# Side-chain substitutions in a nanobody against a Dehalococcoidia cupin

The target was a cupin domain-containing protein from Dehalococcoidia, or possibly one domain of it.

Target sequence: MTTLDKLENIKHGPNIVELKPWKSIHDTITAPMITALGAKDIPESNLAIGFAYITKPETLGIETHQHPFDQWVFLIGGDGNNFLDFDADIEMYLDGETKKVNYPCYFFIPKGVAHCPLVIKRVGKPLIFIDARITEEASVRPS

Starting nanobody: EVQLVESGGGLVQAGGSLRLSCVASGIDIRYDELAWYRQPPGNERDWVATIFGRDTSYADSVKGRFTVSRDNAKNTLYLQMNSLEPEDTATYYCWDDFEQIWGQGTLVTVSS

Modelled complex:
Amino acid sequence: MTTLDKLENIKHGPNIVELKPWKSIHDTITAPMITALGAKDIPESNLAIGFAYITKPETLGIETHQHPFDQWVFLIGGDGNNFLDFDADIEMYLDGETKKVNYPCYFFIPKGVAHCPLVIKRVGKPLIFIDARITEEASVRPS
Amino acid sequence: EVQLVESGGGLVQAGGSLRLSCVASGIDIRYDELAWYRQPPGNERDWVATIFGRDTSYADSVKGRFTVSRDNAKNTLYLQMNSLEPEDTATYYCWDDFEQIWGQGTLVTVSS
Repeated sequence: MTTLDKLENIKHGPNIVELKPWKSIHDTITAPMITALGAKDIPESNLAIGFAYITKPETLGIETHQHPFDQWVFLIGGDGNNFLDFDADIEMYLDGETKKVNYPCYFFIPKGVAHCPLVIKRVGKPLIFIDARITEEASVRPS
Repeated sequence: EVQLVESGGGLVQAGGSLRLSCVASGIDIRYDELAWYRQPPGNERDWVATIFGRDTSYADSVKGRFTVSRDNAKNTLYLQMNSLEPEDTATYYCWDDFEQIWGQGTLVTVSS
């Protein structure tokens, strides 16, 4: 199935983009996502960010791969009254080793470094997932 | 409707070459992070190559033999595959990470 269930982000002038939720059709991700799409949203932007509110175990990538850009993956508490409150078990394959964490964190994934799967094995309390990518190309505008 | 359509697969002898195409419709892929993956028969899907802007990266198993590229005027992603080996036999899929969509796949069979 190739149907994409996504609403397009809406540009309100040169500096404001209204984010629209969509549901990933990736094999294992079921959480809704909101995405800032870098130069696709605003040509001057070199930052793409995905956000998801995670309430249950998820696998956020099952194929080990690498990118030609740096990537930051954040996992932080989802309680607006207490961001220090975090209750989840996380495993990330990164650079030849599976890292296990159960605290608020981010993973820095340099360009060319093999990573994934990222597995959220247990979610005791909801958390926020953020996937940030910067590309040098997006900062160079044509003409 | 948004979709990616692969073509160019087929049967080829070891040492041969193929060029795969992935034509996007309903979206403009110029700024997107795009990738090729492949799924060998009976195996998991493997990453092959990524292109984002002018930057490219490749799996070690294909480095130096495969080249990913994009033609913005044709809204098309390409994979040039040279020096093909039997282990390159797989269904090849294009992936648009910004849109989170797969193509339907195109089968490449490399005979010895």

Residues are numbered sequentially along each chain, not by an antibody scheme. All structures here were generated by a model and all binding effects were predicted from them, with nothing measured.

The site consisted mostly of target loops. The starting nanobody's CDR1 lay against target A39 and K40 and reached R133, while CDR2 and nearby framework residues covered the target stretch from E63 to F69. CDR3 touched target L37, A48, K6, K40, R133 and the segment from W22 to H26.

A script chose the substitutions. Each step was built on the baseline, the best design up to that point, and compared with it.

## Step 1: Y31H, F52R and Y58D

This triple substitution scored below the starting design. In the binder, Y31 of CDR1 had packed against target A39 and K40, F52 of CDR2 against F69 and T135, and Y58 had made a backbone hydrogen bond to Q66. The variant could not be placed reliably on the target. Trading three aromatic side chains for polar or charged ones may have cost packing, but no single substitution could be blamed. All three were dropped.

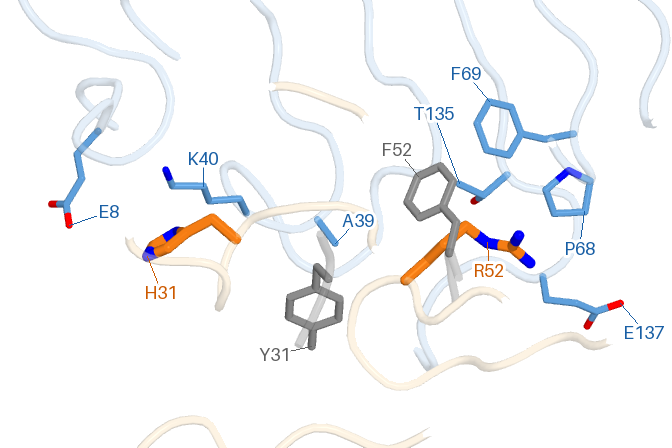
F52R and Y31H near target A39, K40, F69 and T135, with old side chains in gray, new ones in orange and target residues in blue. Throughout, dashed lines are the polar contacts of just the one model drawn; some don't hold up in repeat predictions, and the text doesn't count them.

## Step 2: F98L

Leucine at this CDR3 position was predicted to weaken binding. Binder F98 had rested against target L37, K40 and A48, with a backbone hydrogen bond to K6. No dependable pose emerged for the variant. Leucine is hydrophobic too, but smaller and without a flat ring, so it may have filled the space less well. F98 stayed.

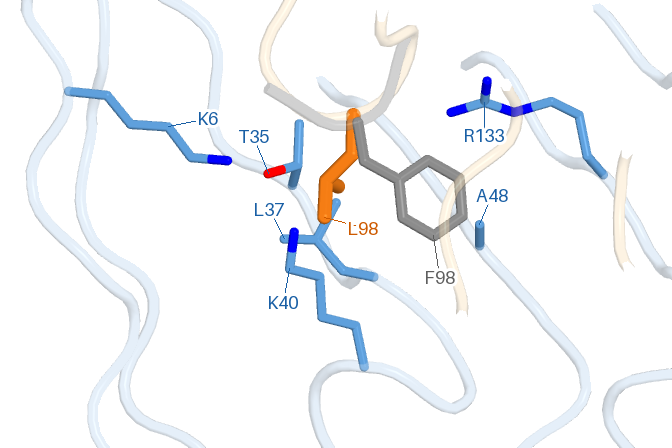
F98L, with the variant laid onto the earlier pose, beside target K6, L37, K40 and A48.

## Step 3: S57V

With valine in this CDR2 position, the nanobody was predicted to bind more tightly. Binder S57 had touched only target P68, whereas V57 packed along Q66, H67 and P68. Binder T50 also gained a hydrogen bond to the backbone of target Q66. A branched, nonpolar side chain probably fitted the proline ring and its neighbors better than a small hydroxyl did. S57V entered the baseline.

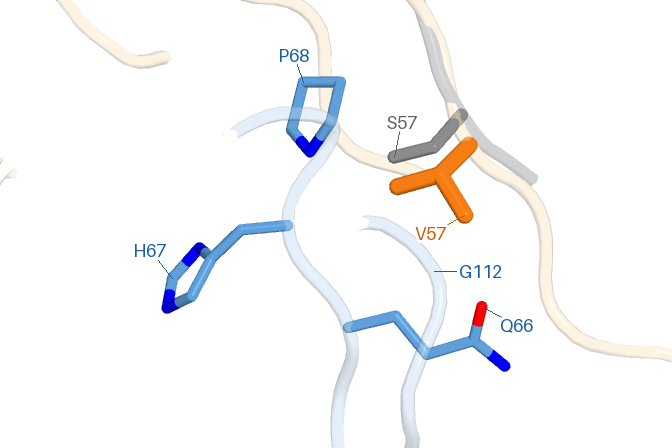
S57V beside target Q66, H67, P68 and G112.

## Step 4: F98W

The tryptophan variant was superior by the score. In the current baseline, binder F98 packed on target L37 and made a backbone hydrogen bond to K6. W98 lacked that bond but spanned target L37, A48, F69 and R133. Elsewhere, binder E33 gained packing on target H67, and binder F52 on V140.

The larger ring seemed to bridge more of the site, and an indole can lie against both nonpolar groups and an arginine. Together with the leucine result, this suggested that position 98 rewarded a broad aromatic surface. F98W was carried forward.

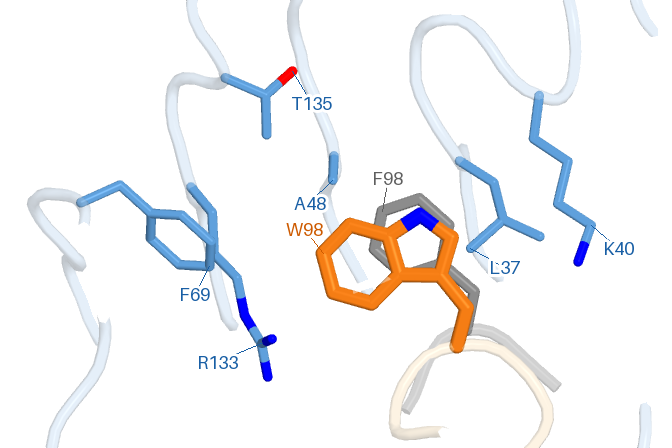
F98W among target L37, A48, F69 and R133.

## Step 5: Y31L

This CDR1 substitution was predicted to weaken binding. Binder L31 packed on target A39 and K40, just as the tyrosine had. The losses came elsewhere: binder F52 no longer touched target V140, and W98 lost F69 and R133. The smaller side chain may have let the neighboring loops settle differently, though its own contacts did not explain the result. The baseline kept Y31.

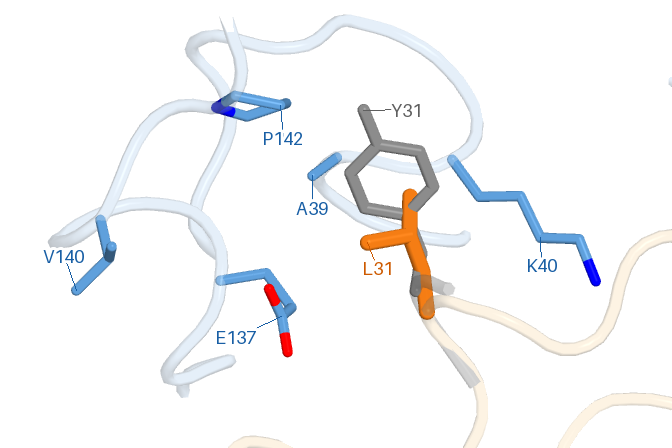
Y31L near target A39, K40 and V140.

## Step 6: Y31I, D32F and I101A

Together, these substitutions scored far below the baseline. In CDR1, binder Y31 had packed on target A39 and K40, and D32 had formed a salt bridge with K40. In CDR3, I101 had touched target M1 and I25. The model found no convincing arrangement for the new complex. Removing a charge pair and trimming a hydrophobic side chain were both plausible costs, but they could not be separated, and the set was discarded.

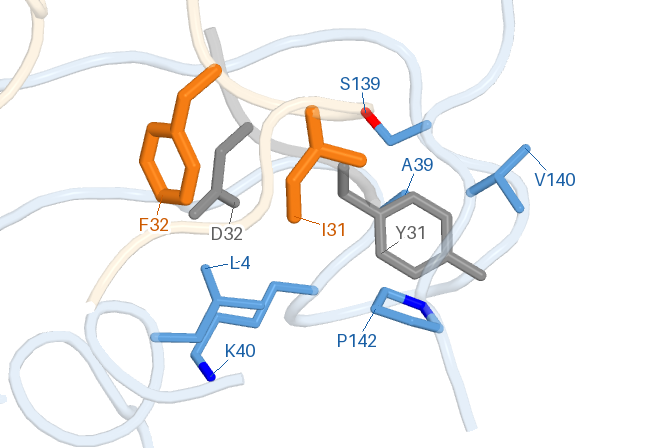
Y31I and D32F with target A39, K40, S139 and V140.

## Step 7: D97Q

Glutamine here was predicted to weaken binding greatly. Binder D97, in CDR3, had formed a salt bridge with target R133, and the variant's pose was too uncertain to read. Glutamine can hydrogen-bond to arginine but is longer than aspartate and neutral, so the lost charge pair was a likely cause. D97 was retained.

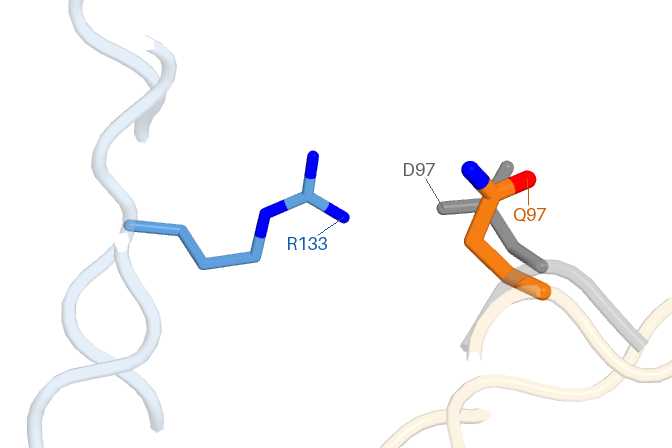
D97Q next to target R133.

## Step 8: E33D

Shortening this CDR1 acid gave a design that was far inferior by the score. Binder E33 had made a salt bridge with target R133, hydrogen-bonded to H67, and packed on H67 and F69. With aspartate, no trustworthy pose was found. Since the charge was unchanged, reach probably mattered: one less methylene could leave the carboxylate unable to serve both R133 and H67. The baseline kept E33.

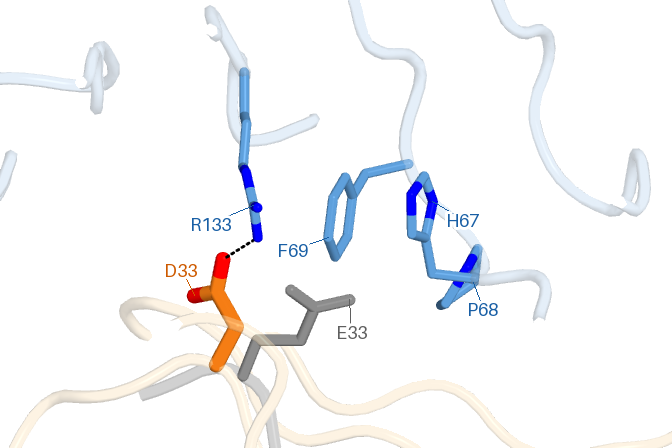
E33D with target H67, P68, F69 and R133.

## Step 9: V57D

The nanobody was predicted to bind much more weakly with aspartate at this CDR2 position. Binder V57 had lain along target Q66, H67 and P68, while the variant had no well-defined placement. Burying a carboxylate against this uncharged stretch would probably cost hydration with little in return. That reading also fitted valine's advantage over serine, and V57 stayed.

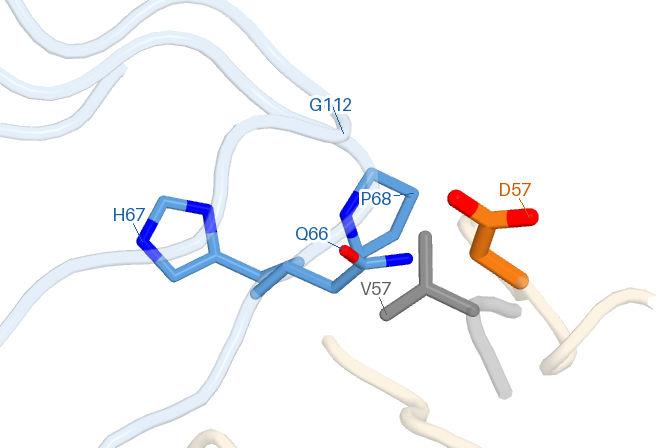
V57D beside target Q66, H67 and P68.

## Step 10: D97G

Glycine scored far below the aspartate it replaced. It removed the binder side chain that had paired with target R133, and the complex could not be modelled with confidence. Extra flexibility in CDR3 may have contributed, but the missing negative charge was what this variant shared with D97Q. It was not kept.

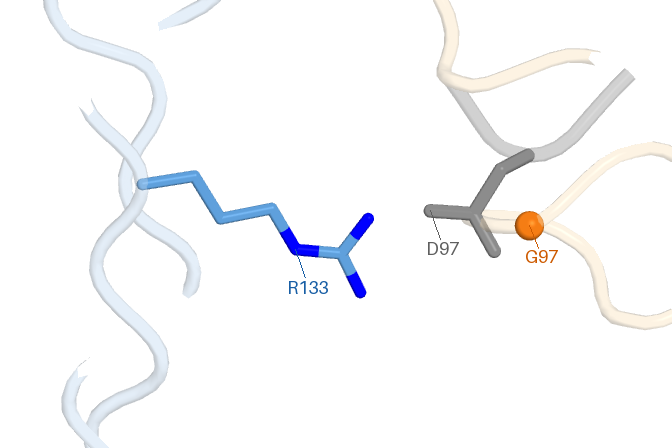
D97G next to target R133.

## Step 11: Y31N, D32E and D97R

A large weakening of binding was predicted for this combination, and the nanobody shifted on the target. Binder N31 had no steady contact where tyrosine had packed on target A39 and K40. Binder E32 sat near the like-charged target D5, whereas D32 had paired with K40. Binder R97 hydrogen-bonded to target H65 and packed on H65 and H67, but placed a positive charge near R133, the former partner of D97.

In the shifted pose, binder W47 gained target G112, and F52 gained P68 and E137. However, binder E33 lost its salt bridge to R133, and Y37 and R45 lost their contacts with target E63. The new packing apparently did not make up for the disrupted charge pairs. None of the three was adopted.

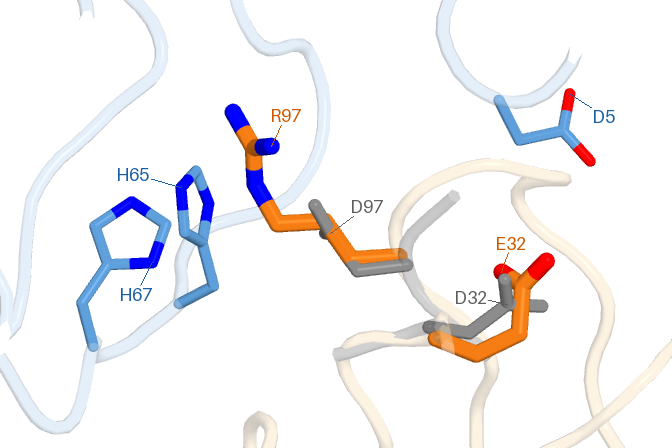
D97R and D32E near target D5, H65 and H67, with the old binder laid onto the new pose.

## Step 12: F52V

The valine variant was inferior by the score. Binder F52, in CDR2, had packed on target F69, T135, S139 and V140. V52 kept F69 and T135 and picked up P68, but no longer reached the helical S139 and V140. The ring's length probably let it span both surfaces, and F52 remained.

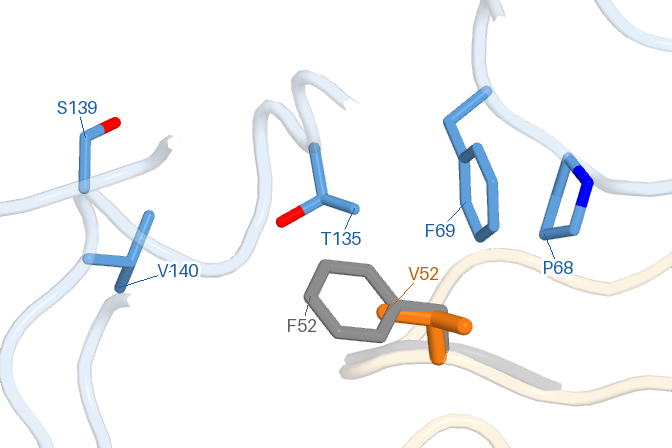
F52V among target P68, F69, T135, S139 and V140.

## Step 13: D32N

Swapping this CDR1 acid for its amide was predicted to weaken binding sharply. Binder D32 had packed against target K40 and formed a salt bridge with it, and the variant yielded no reliable pose. Asparagine is almost the same size, which pointed to charge as the useful property. The baseline kept D32.

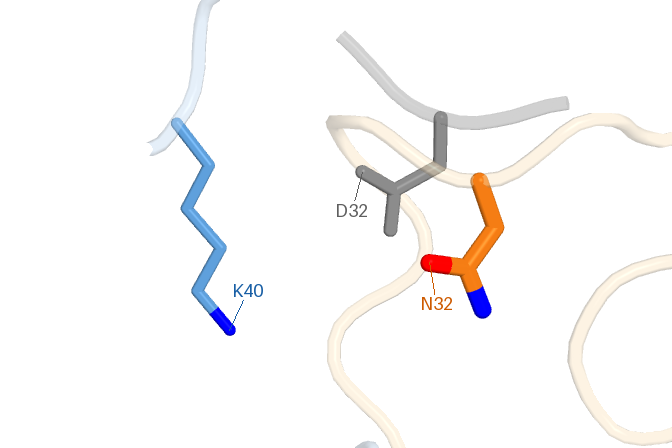
D32N beside target K40.

## Step 14: Y31L, T50N and Q100R

This trio was predicted to strengthen binding. In CDR1, binder L31 kept the tyrosine's contacts with target A39 and K40 and added V140. In CDR2, N50 preserved the hydrogen bond that T50 had made to the backbone of target Q66, but gave up packing on P68.

In CDR3, binder Q100 had packed on target W22 and hydrogen-bonded to S24. R100 still touched W22, made a backbone hydrogen bond to S24, and added packing and a salt bridge with D27, although it lay near the like-charged R133. Next to it, binder I101 gained packing on target H26, and framework W102 gained a backbone hydrogen bond to H26.

The new charge pair and closer fit along this target segment offered a plausible explanation, but neither Q100R nor T50N was tried alone. Y31L by itself had scored below the same baseline in step 5, so it could not be assumed to help. All three were carried forward.

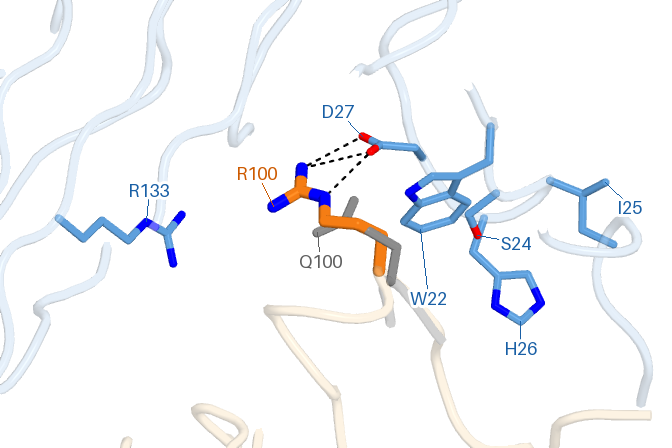
Q100R with target W22, S24, H26, D27 and R133.

## Step 15: I101V

Valine at this CDR3 position scored below the new baseline. Like isoleucine, binder V101 packed on target H26. However, binder W102 lost its backbone hydrogen bond to H26 and L31 lost target A39. A potentially unfavorable approach of binder D55 to target E136 also disappeared. The extra carbon of isoleucine may have helped seat the end of CDR3, and I101 stayed.

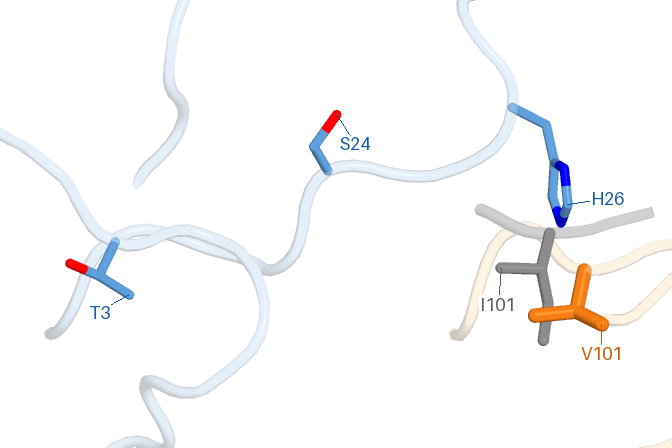
I101V near target T3, S24 and H26.

## Step 16: V57D, D97L and R100Q

With these three substitutions, the nanobody was predicted to bind far more weakly, and its position on the target was unresolved. They removed binder V57 from target Q66 through P68, along with the acid of the D97 bridge to target R133 and the base of the R100 bridge to target D27. V57D alone, and other replacements of D97, had already scored very poorly, so the result said little about R100Q itself. The baseline was unchanged.

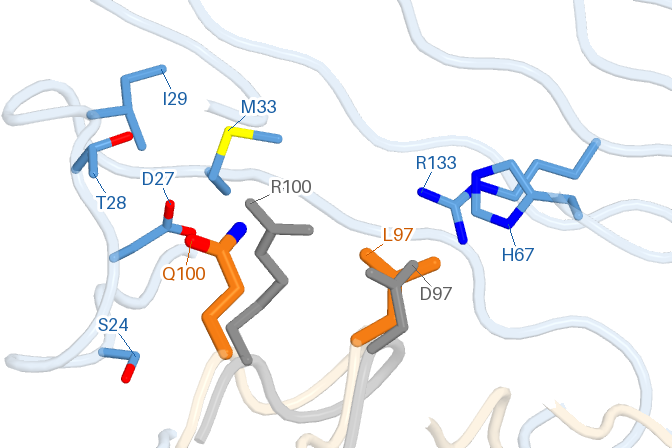
R100Q and D97L near target S24, D27, H67 and R133, with the variant laid onto the earlier pose.

## The final design

The best design came from step 14 and carried Y31L, T50N, S57V, F98W and Q100R. It scored far above the starting nanobody, and its interface was predicted with confidence.

Final nanobody: EVQLVESGGGLVQAGGSLRLSCVASGIDIRLDELAWYRQPPGNERDWVANIFGRDTVYADSVKGRFTVSRDNAKNTLYLQMNSLEPEDTATYYCWDDWERIWGQGTLVTVSS

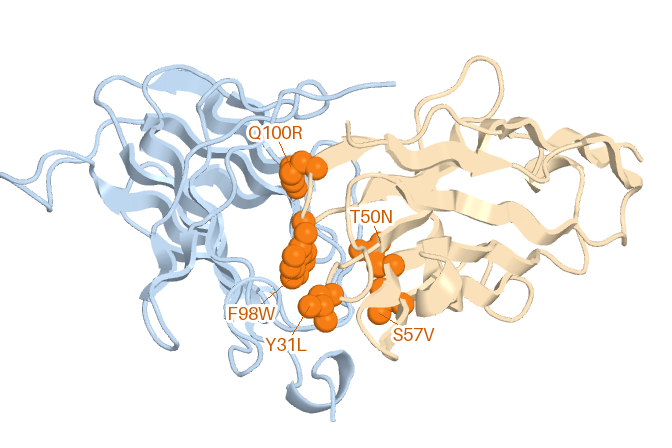
The whole final complex, with the target in pale blue, the binder in pale orange and side chains that differ from the start as orange spheres.

## What this target wants from a binder

The predictions favored acids facing the target's basic residues: binder D32 against K40, and binder E33 and D97 against R133. Neutral replacements at 32 and 97 were strongly disfavored, as was a shorter acid at 33. Binder E99 also paired with target K6 and K40, and framework R45 with E63, though neither was varied.

For packing, the predictions favored tryptophan at binder position 98, across target L37, A48, F69 and R133, and valine at 57, along Q66 to P68. They preferred phenylalanine over valine at 52, against F69 and T135, and isoleucine over valine at 101, against H26. Binder L31, N50 and R100 were supported only as a group, with R100 reaching target D27.

By these predictions, a designer should avoid removing or shortening the acids at 32, 33 and 97, putting an acid at 57, or shrinking the side chains at 52, 98 and 101.